The target is the small subunit of 2,4-D oxygenase from Alphaproteobacteria, part of an enzyme that helps break down the herbicide 2,4-D. The sequence modelled may be one domain of it.

Target sequence: MGAATGISEAPADPVARALASDLLFQEADALDSQDWTGWLALYREDARFWMPAWLDEYRNTSNPDTEVSLIYHEMRWELEERVHRLGSRKSVTTLPLPRTLHMIGGSRVTAHSENRLDVRSHATVHVYDPRTFDHHVAAVRYSHSFVREDAGPWLIASKTIILINDRMPSVVDFYTV

The binder is a 63-residue minibinder.

Starting design: MRRRYRAGDVDTIPSSGLTEERAEKLAEQFVVVLRRLGAFTEEEIAEDAEEYARLLQRKLERQ

A model of the two together, with the target as the first chain:
């Protein structure tokens, strides 16, 4: 009989953990490489993408149907529109976009089956603006659901971003968080 | 032209179920959220809030 403890055992599936870490890296690397096509390809057509907003010092919004979100999309085409706007801005100006580095600080698989993987993770997103030489950090907690069909690729079915920062020095967009 | 947090960067509101009361609450929250973020002037917030209010009104009228 194992020793009794006051600490519950975490889910321990090393294969699922390795998969989760790799999927999180793929998204971070696509964003940090400004590979928007590769980034969009990680998402299901009906993927949900949600970043709630801080209303005050204590409360983040929690219902995207009745409260404001910083970003809320129910379909990938809405993310495609955001990407298109970035491309249009770039073609109108010669100024570079801010550069990012998504540092995934840790992750935990919260549910796993043959075709579903739920992952919580924490990150710091370093944002450097080469126009102004300013640097800032967005602190975030992510929730991802990944799904696969048959032997197909794992795709993001939903992403939730809890932004810790309630003040930001510049506009927040999908790639800076 | 100054960079703006345009209304197109704010969430999609379900067209069904939007009421005048809820639209008013969303418009108020939009201003609170943008002001808290701290990346915008009051003039920029006012311009973006007017655009957001127009989008909400159009959704109400389509119902």
């Amino acid at each position: 009989m194992g020793a009794a403890t006051g600490i519950s055992e975490a889910p321990a599936d090393p294969v699922a953990r390795a998969l989760a870490s790799d999927l999180l890296f793929q998204e971070a690397d696509a964003l940090d490489s400004q590979d928007w096509t590769g980034w969009l390809a990680l998402y299901r057509e009906d993927a949900r993408f949600w970043m709630p907003a801080w209303l005050d010092e204590y409360r983040n919004t929690s219902n995207p149907d009745t409260e404001v979100s910083l970003i809320y999309h129910e379909m990938r085409w809405e993310l495609e529109e955001r990407v298109h706007r970035l491309g249009s801005r770039k073609s109108v100006t010669t100024l570079p976009l801010p550069r990012t580095l998504h540092m995934i600080g840790g992750s935990r698989v919260t549910a796993h089956s043959e075709n579903r993987l739920d992952v919580r993770s924490h990150a710091t997103v370093h944002v450097y603006d080469p126009r102004t030489f300013d640097h800032h950090v967005a602190a975030v907690r992510y929730s991802h659901s990944f799904v696969r069909e048959d032997a197909g690729p794992w795709l993001i079915a939903s992403k939730t971003i809890i932004l810790i920062n309630d003040r930001m020095p510049s506009v927040v967009d999908f790639y800076t968080v | 032209m100054r960079r703006r947090y345009r209304a197109g960067d704010v969430d999609t509101i379900p067209s069904s179920g939007l009421t005048e009361e809820r639209a008013e609450k969303l418009a108020e929250q939009f201003v609170v959220v943008l002001r808290r973020l701290g990346a915008f002037t009051e003039e920029e917030i006012a311009e973006d809030a007017e655009e957001y209010a127009r989008l909400l009104q159009r959704k109400l009228e389509r119902q």

Everything said here about structure and binding was computed, and nothing was measured. In the modelled complex, the binder laid its N-terminal loop and first helix across a target strand (S69 to H73) and the loops around it. In the N-terminal loop, binder D9 formed salt bridges with target R82 and R85, R3 lay against target V171 but close to the like-charged R89, and P14 touched target D65. Along the first helix, R22, L26, Q29, V32 and V33 met target residues A53, L55 and T66 to V68. Near its end, R36 paired with target D166 and L37 sat on L70 and M168. Just beyond, A39 touched target S170. Each mutant below was built on the reference, the best design so far, and replaced it only if predicted to bind better.

The first mutant carried A39E and F40I, neighbors in the loop after the first helix. In this model, the pair appeared to leave the binder worse at binding the target, so the reference stayed. A39 had rested on target S170 and F40 had lightly touched V171; neither replacement kept a steady contact. Swapping an aromatic ring for a smaller side chain may have cost some contact, but the two mutations cannot be separated.

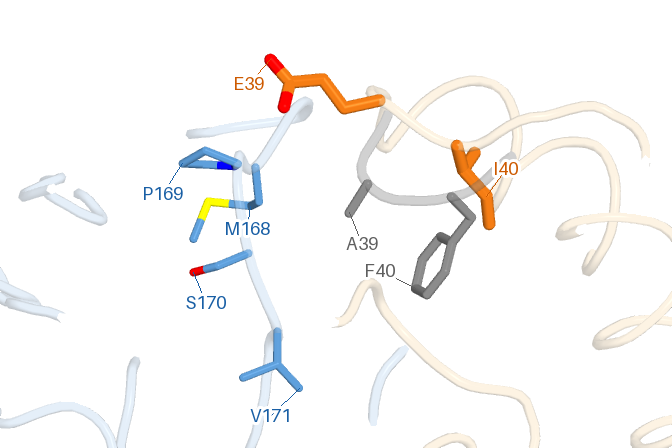
A39E and F40I in close-up, with the old side chains gray, the new ones orange and target residues M168, P169, S170 and V171 blue. Here and below, any dashes link polar atoms that lie close in one sampled model; the description keeps to bonds found in a majority of the models.

Next came P14V, in the N-terminal loop, with Q29H, in the middle of the first helix. Modelled in complex with the target, this mutant was seemingly a much weaker binder, and it was dropped. Q29 had packed on target L55, E67 and V68, and its side chain had hydrogen-bonded to the backbone of V68; P14 had touched D65. The model found no placement it could trust for the mutant, so its contacts cannot be read and neither mutation can be singled out.

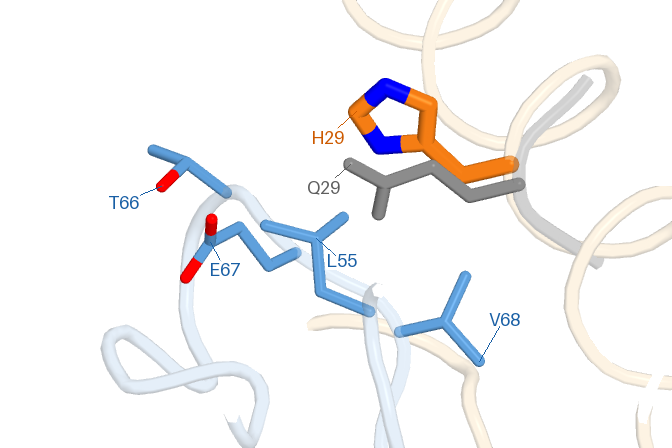
Q29H in close-up, with target residues L55, T66, E67 and V68.

Y5I, near the N-terminus, was then combined with R36S, near the end of the first helix. With this mutant, binding was expected to fall far below the reference, which was kept. R36 had reached target W54, D56 and E57 and formed a salt bridge with D166, while Y5 had only grazed L70, V171 and V172. Serine is short and uncharged, so it could not replace that salt bridge, a likely part of the loss. The mutant's own pose was unreliable.

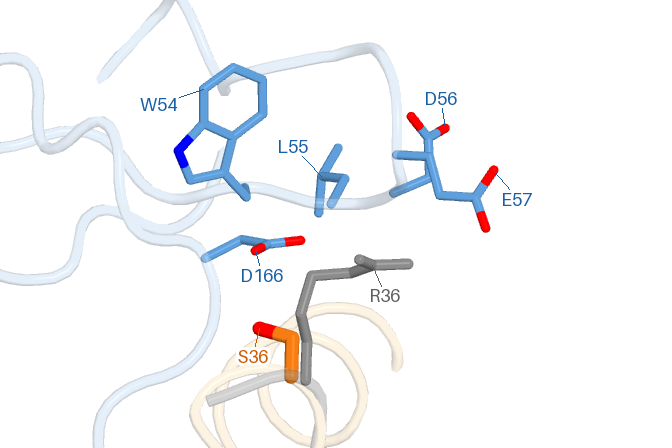
R36S in close-up, the variant laid onto the earlier design's pose, with target residues W54, L55, D56, E57 and D166.

R4Y changed one residue in the N-terminal loop. In this model, it appeared to leave the binder no better or worse at binding the target, and it was not carried forward. R4 had only brushed target V171. Y4 packed on V171 and P98, and its backbone hydrogen-bonded to R89. An aromatic ring suits a proline and a valine, yet the added contact brought no predicted gain.

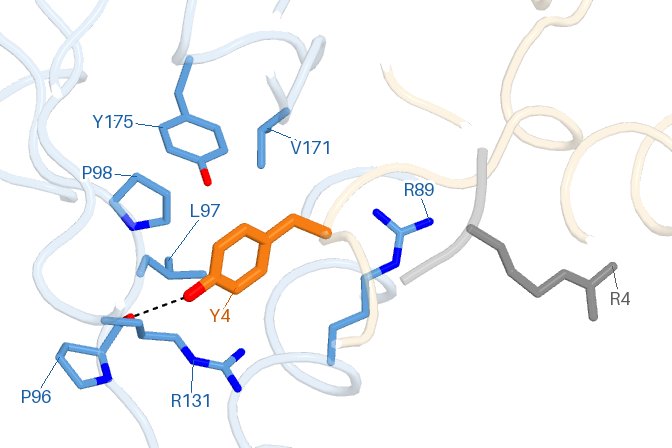
R4Y in close-up, the old binder laid onto the new pose, with target residues R89, P96, L97, P98, R131, V171 and Y175.

A triple mutant followed: D11E in the N-terminal loop, with Q29N and R36M on the first helix. Modelled in complex with the target, it was seemingly a much weaker binder, and the reference held. D11 had hardly met target S69 and Y72, whereas Q29 and R36 had made the V68 hydrogen bond and the D166 salt bridge. Methionine has length but no charge to offer D166. No trustworthy pose emerged, and the shares of the three mutations are unknown.

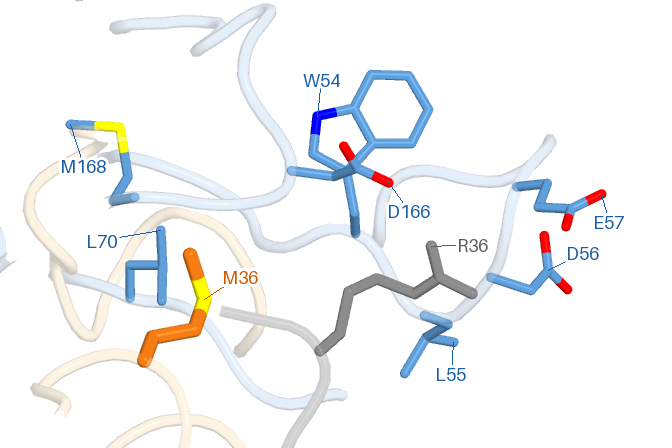
R36M in close-up, the variant laid onto the earlier design's pose, with target residues W54, L55, D56, E57, L70, D166 and M168.

R3D and D9E, both in the N-terminal loop, were joined by R36Y on the first helix. With all three, binding was expected to drop far below the reference, so none was kept. R3D removed a positive charge near target R89, and D9E kept the negative charge that had faced R82 and R85. Tyrosine at 36, however, could not restore the charge pairing with D166, which may have outweighed the rest. The pose was too uncertain to show more.

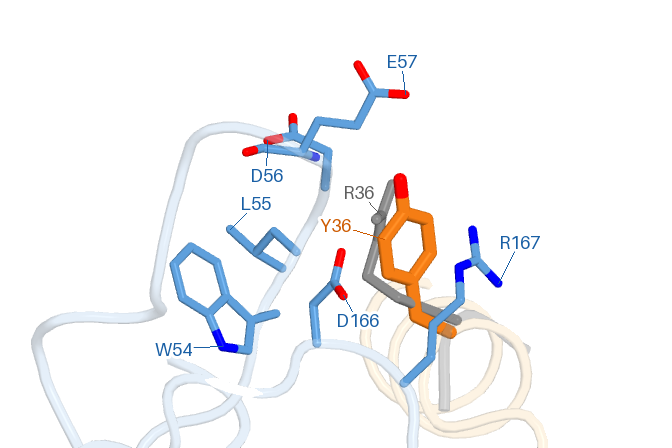
R36Y in close-up, with target residues W54, L55, D56, E57, D166 and R167.

The next mutant combined R3Q, in the N-terminal loop, L37S, at the end of the first helix, and A39E, in the loop beyond. In this model, the trio appeared to leave the binder much worse at binding the target, and the reference was unchanged. L37 had packed on target L70 and M168, also sharing a backbone-to-backbone hydrogen bond with M168. Serine is smaller and more polar, a poor substitute on that greasy surface. Still, the mutations came together and no confident placement was found.

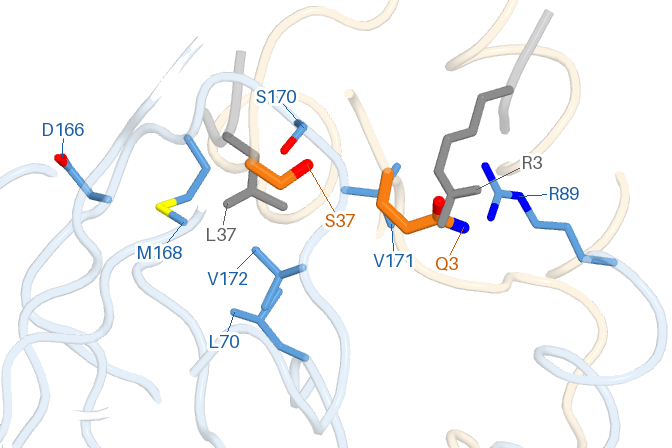
R3Q and L37S in close-up, the variant laid onto the earlier design's pose, with target residues L70, R89, D166, M168, S170, V171 and V172.

V10I, in the N-terminal loop, was tested with V33L and R36I on the first helix. Modelled in complex with the target, this mutant was seemingly a far weaker binder, and it was set aside. V10 had made only slight contact, and V33 had packed on target A53 and V68. Both stayed hydrophobic, while R36I gave up the positive charge facing D166, the more obvious chemical loss. The unreliable pose leaves that as an inference.

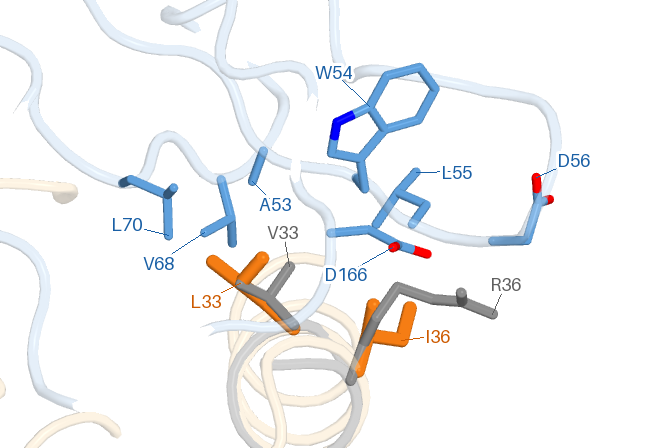
R36I and V33L in close-up, the variant laid onto the earlier design's pose, with target residues A53, W54, L55, D56, V68, L70 and D166.

D11F was a single mutation in the N-terminal loop. With it, binding was expected to stay level with the reference, which remained in place. Where D11 had barely met target S69 and Y72, F11 packed on V68, S69 and L70. Its ring suited the hydrophobic V68 and L70, but P14 lost its contact with D65, which may have offset the gain.

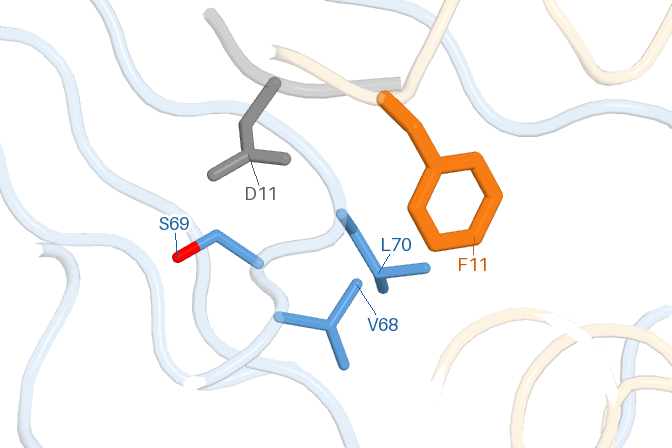
D11F in close-up, the old binder laid onto the new pose, with target residues V68, S69 and L70.

A39Q changed the loop after the first helix. In this model, it appeared to leave the binder better at binding the target, and it became the new reference. A39 had only rested on target S170. Q39 packed on P169 and S170, and its side chain hydrogen-bonded to the backbone of M168, S170 and V171. A longer, polar, uncharged side chain probably suits this stretch of exposed backbone.

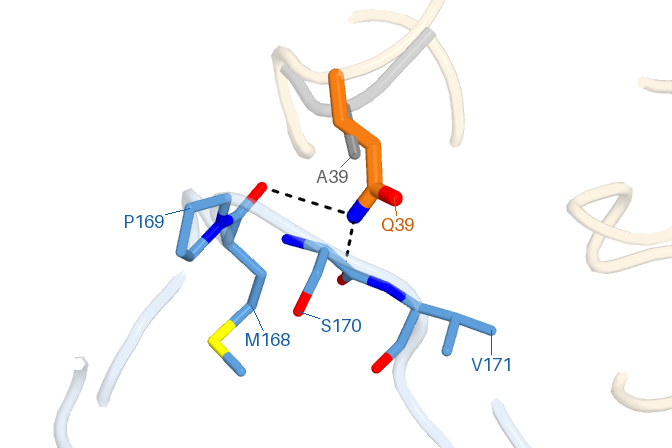
A39Q in close-up, with target residues M168, P169, S170 and V171.

On the new reference, L26Y and F30V were made together, both on the first helix. Modelled in complex with the target, the mutant was seemingly a weaker binder, and it was not retained. L26 had packed on target E67 and V68. Y26 packed on T66 and E67 and hydrogen-bonded to the backbone of P64 and D65, but lost V68, perhaps a poor trade of hydrophobic contact for polar contact. F30 and V30 alike only grazed V68.

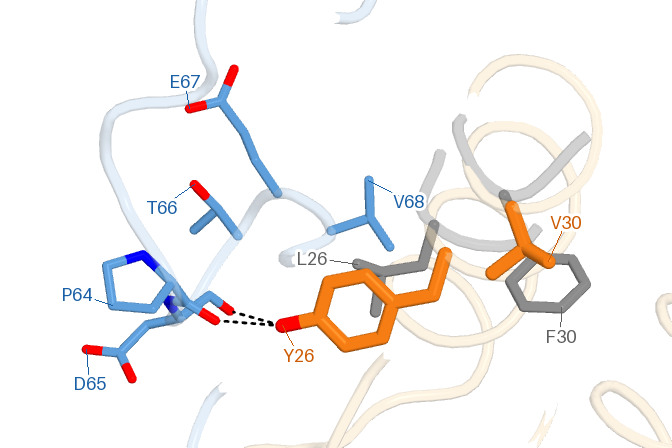
L26Y and F30V in close-up, with target residues P64, D65, T66, E67 and V68.

T12S, in the N-terminal loop, was tried alone. With it, binding was expected to stay level with the reference, so T12 was kept. T12 had barely touched target Y72; S12 packed on it, and its side chain hydrogen-bonded to the Y72 backbone. Both residues carry a hydroxyl, so the change was chemically small.

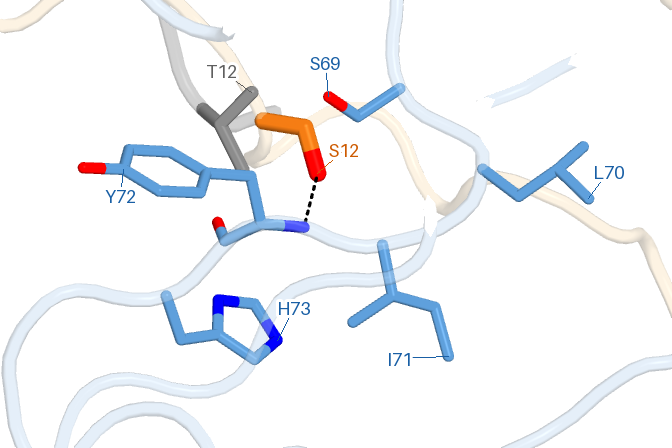
T12S in close-up, with target residues S69, L70, I71, Y72 and H73.

R3T, close to the N-terminus, was another single mutation. In this model, it appeared to leave the binder no better or worse at binding the target, and it was not adopted. R3 no longer had a steady target contact in the reference, and T3 made none either, which fits the flat result.

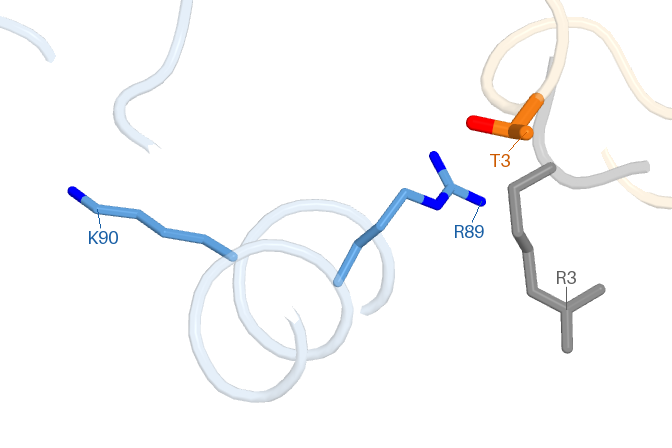
R3T in close-up, with target residues R89 and K90.

D11V, in the N-terminal loop, was then paired with L26I, on the first helix. Modelled in complex with the target, this mutant was seemingly a stronger binder, and it became the reference. V11 came lightly against target V68, S69 and L70, where D11 had no steady contact. I26 kept E67 and V68 and added T66. The T12 side chain also gained a hydrogen bond to the Y72 backbone, though P14 lost D65. Removing a charge beside hydrophobic residues may have helped, but credit cannot be divided.

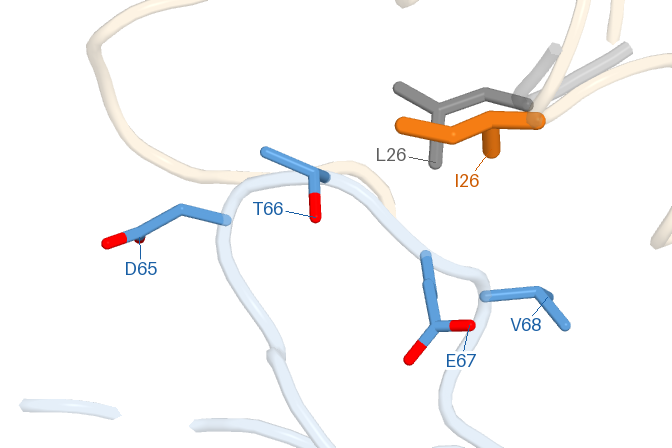
L26I in close-up, with target residues D65, T66, E67 and V68.

Three first-helix mutations came next: R22H, V32T and R36A. With them, binding was expected to fall far below the reference, which stood. H22 still packed on target T66, but T32 lost the contact V32 had made with L55, and A36 merely skimmed D166 and R167. Losing both the salt bridge and a hydrophobic contact plausibly explains the drop, without showing how much each mattered.

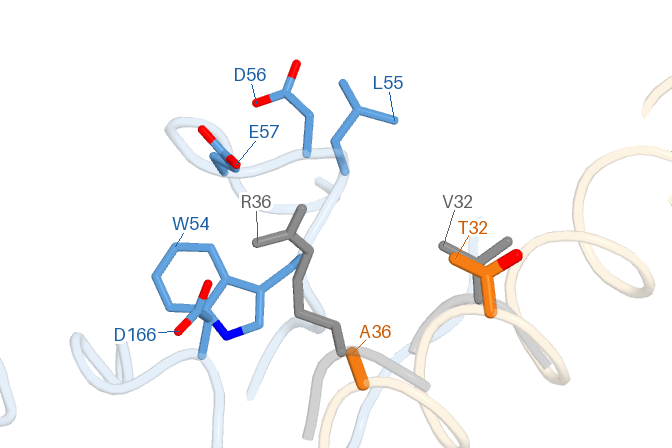
R36A and V32T in close-up, with target residues W54, L55, D56, E57 and D166.

A7V, T12S and S16K, all in the N-terminal loop, were combined. In this model, they appeared to leave the binder better at binding the target, and all three were carried forward. V7, like A7, had no steady contact. S12 kept the side-chain hydrogen bond to the Y72 backbone and added backbone-to-backbone bonds with S69 and L70. S16 had scarcely met D65, whereas K16 formed a salt bridge with target E74. That new charge pairing is a plausible source of the gain, though it was not tested alone.

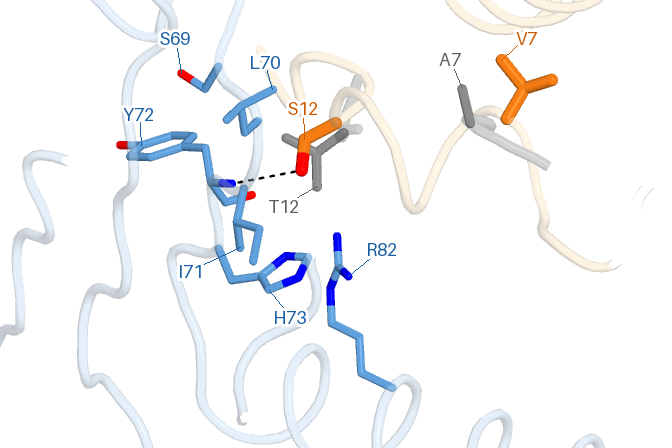
T12S and A7V in close-up, with target residues S69, L70, I71, Y72, H73 and R82.

Y52R altered the second helix. Modelled in complex with the target, the mutant was seemingly a weaker binder, and Y52 was kept. Neither residue had a steady target contact. Elsewhere, R6 and D9 lost their packing on target R85 and R82, while P14 gained contacts with D65, T66 and E67. These shifts do not clearly explain the result.

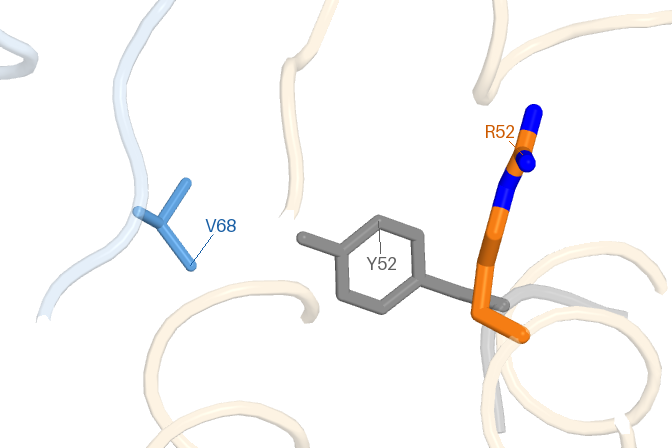
Y52R in close-up, with target residue V68.

Q29E revisited the middle of the first helix. With it, binding was expected to stay level with the reference, so Q29 remained. E29 kept the packing on target L55, E67 and V68 and the side-chain hydrogen bond to the V68 backbone. It also placed a negative charge near E67, a likely cost, perhaps offset by new R22 hydrogen bonds to the backbone of P64 and D65.

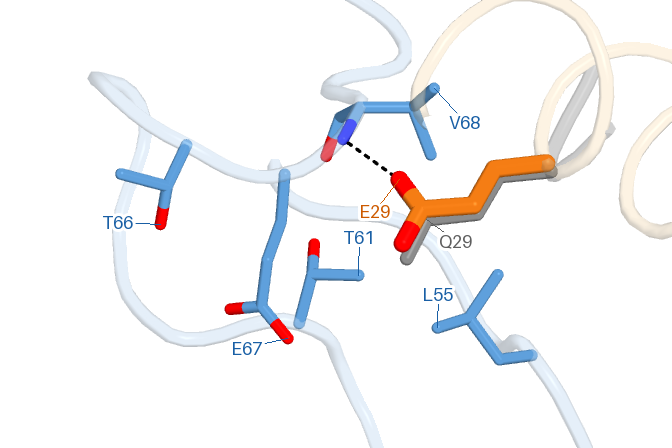
Q29E in close-up, with target residues L55, T61, T66, E67 and V68.

R36E reversed the charge near the end of the first helix. In this model, it appeared to leave the binder much worse at binding the target, and R36 was kept. R36 had packed on target W54, D56 and D166, with a salt bridge to D166. Glutamate would instead set a negative charge among acidic residues, which probably repels. The pose was not reliable, but here the mutation stood alone.

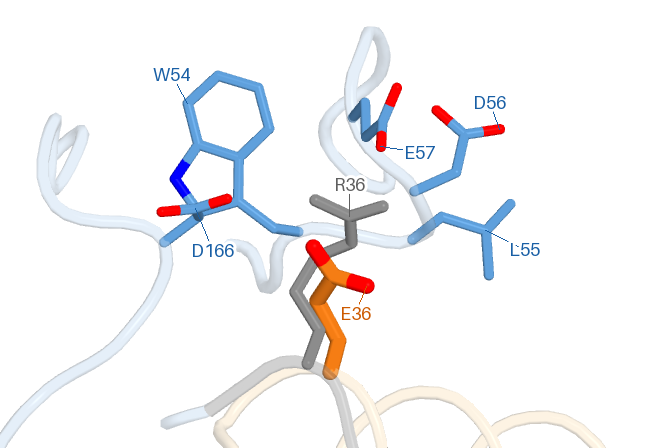
R36E in close-up, with target residues W54, L55, D56, E57 and D166.

The best design overall was therefore the A7V, T12S and S16K mutant, which also carried A39Q, D11V and L26I. It was predicted to bind far better than the starting design.

Final design: MRRRYRVGDVVSIPSKGLTEERAEKIAEQFVVVLRRLGQFTEEEIAEDAEEYARLLQRKLERQ

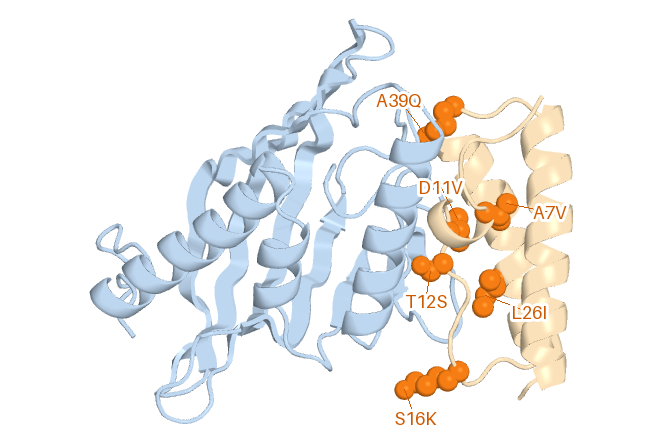
The whole final complex, with the target pale blue, the binder pale orange and the side chains that differ from the start shown as orange spheres.

For this target, the predictions favor an arginine at binder position 36, facing the acidic patch of D56 and D166. Every replacement tried there came with a large predicted loss, though only R36E was tested alone. They also favor glutamine at 39, where its side chain can reach the backbone of M168 to V171; glutamate there appeared only in losing combinations. At 29, a side chain able to hydrogen-bond to the V68 backbone looks useful: glutamine and glutamate were level, while histidine and asparagine appeared only in combinations that fared much worse.

Hydrophobic residues seem to suit 26, 32, 33 and 37, which face L55, V68 and M168, although no mutation there was tested alone. At 11, phenylalanine was neutral and valine was part of a gain, so a hydrophobic residue is at least tolerated. Lysine at 16 can pair with E74, and serine at 12 can bond to the strand, but serine alone was neutral and lysine was never isolated. Positions 3 and 4 tolerated single changes without benefit. The main things to avoid are losing the positive charge at 36 and, more tentatively, putting polar residues where the helix meets hydrophobic ones. Y52 is best left alone, even though its contacts do not say why.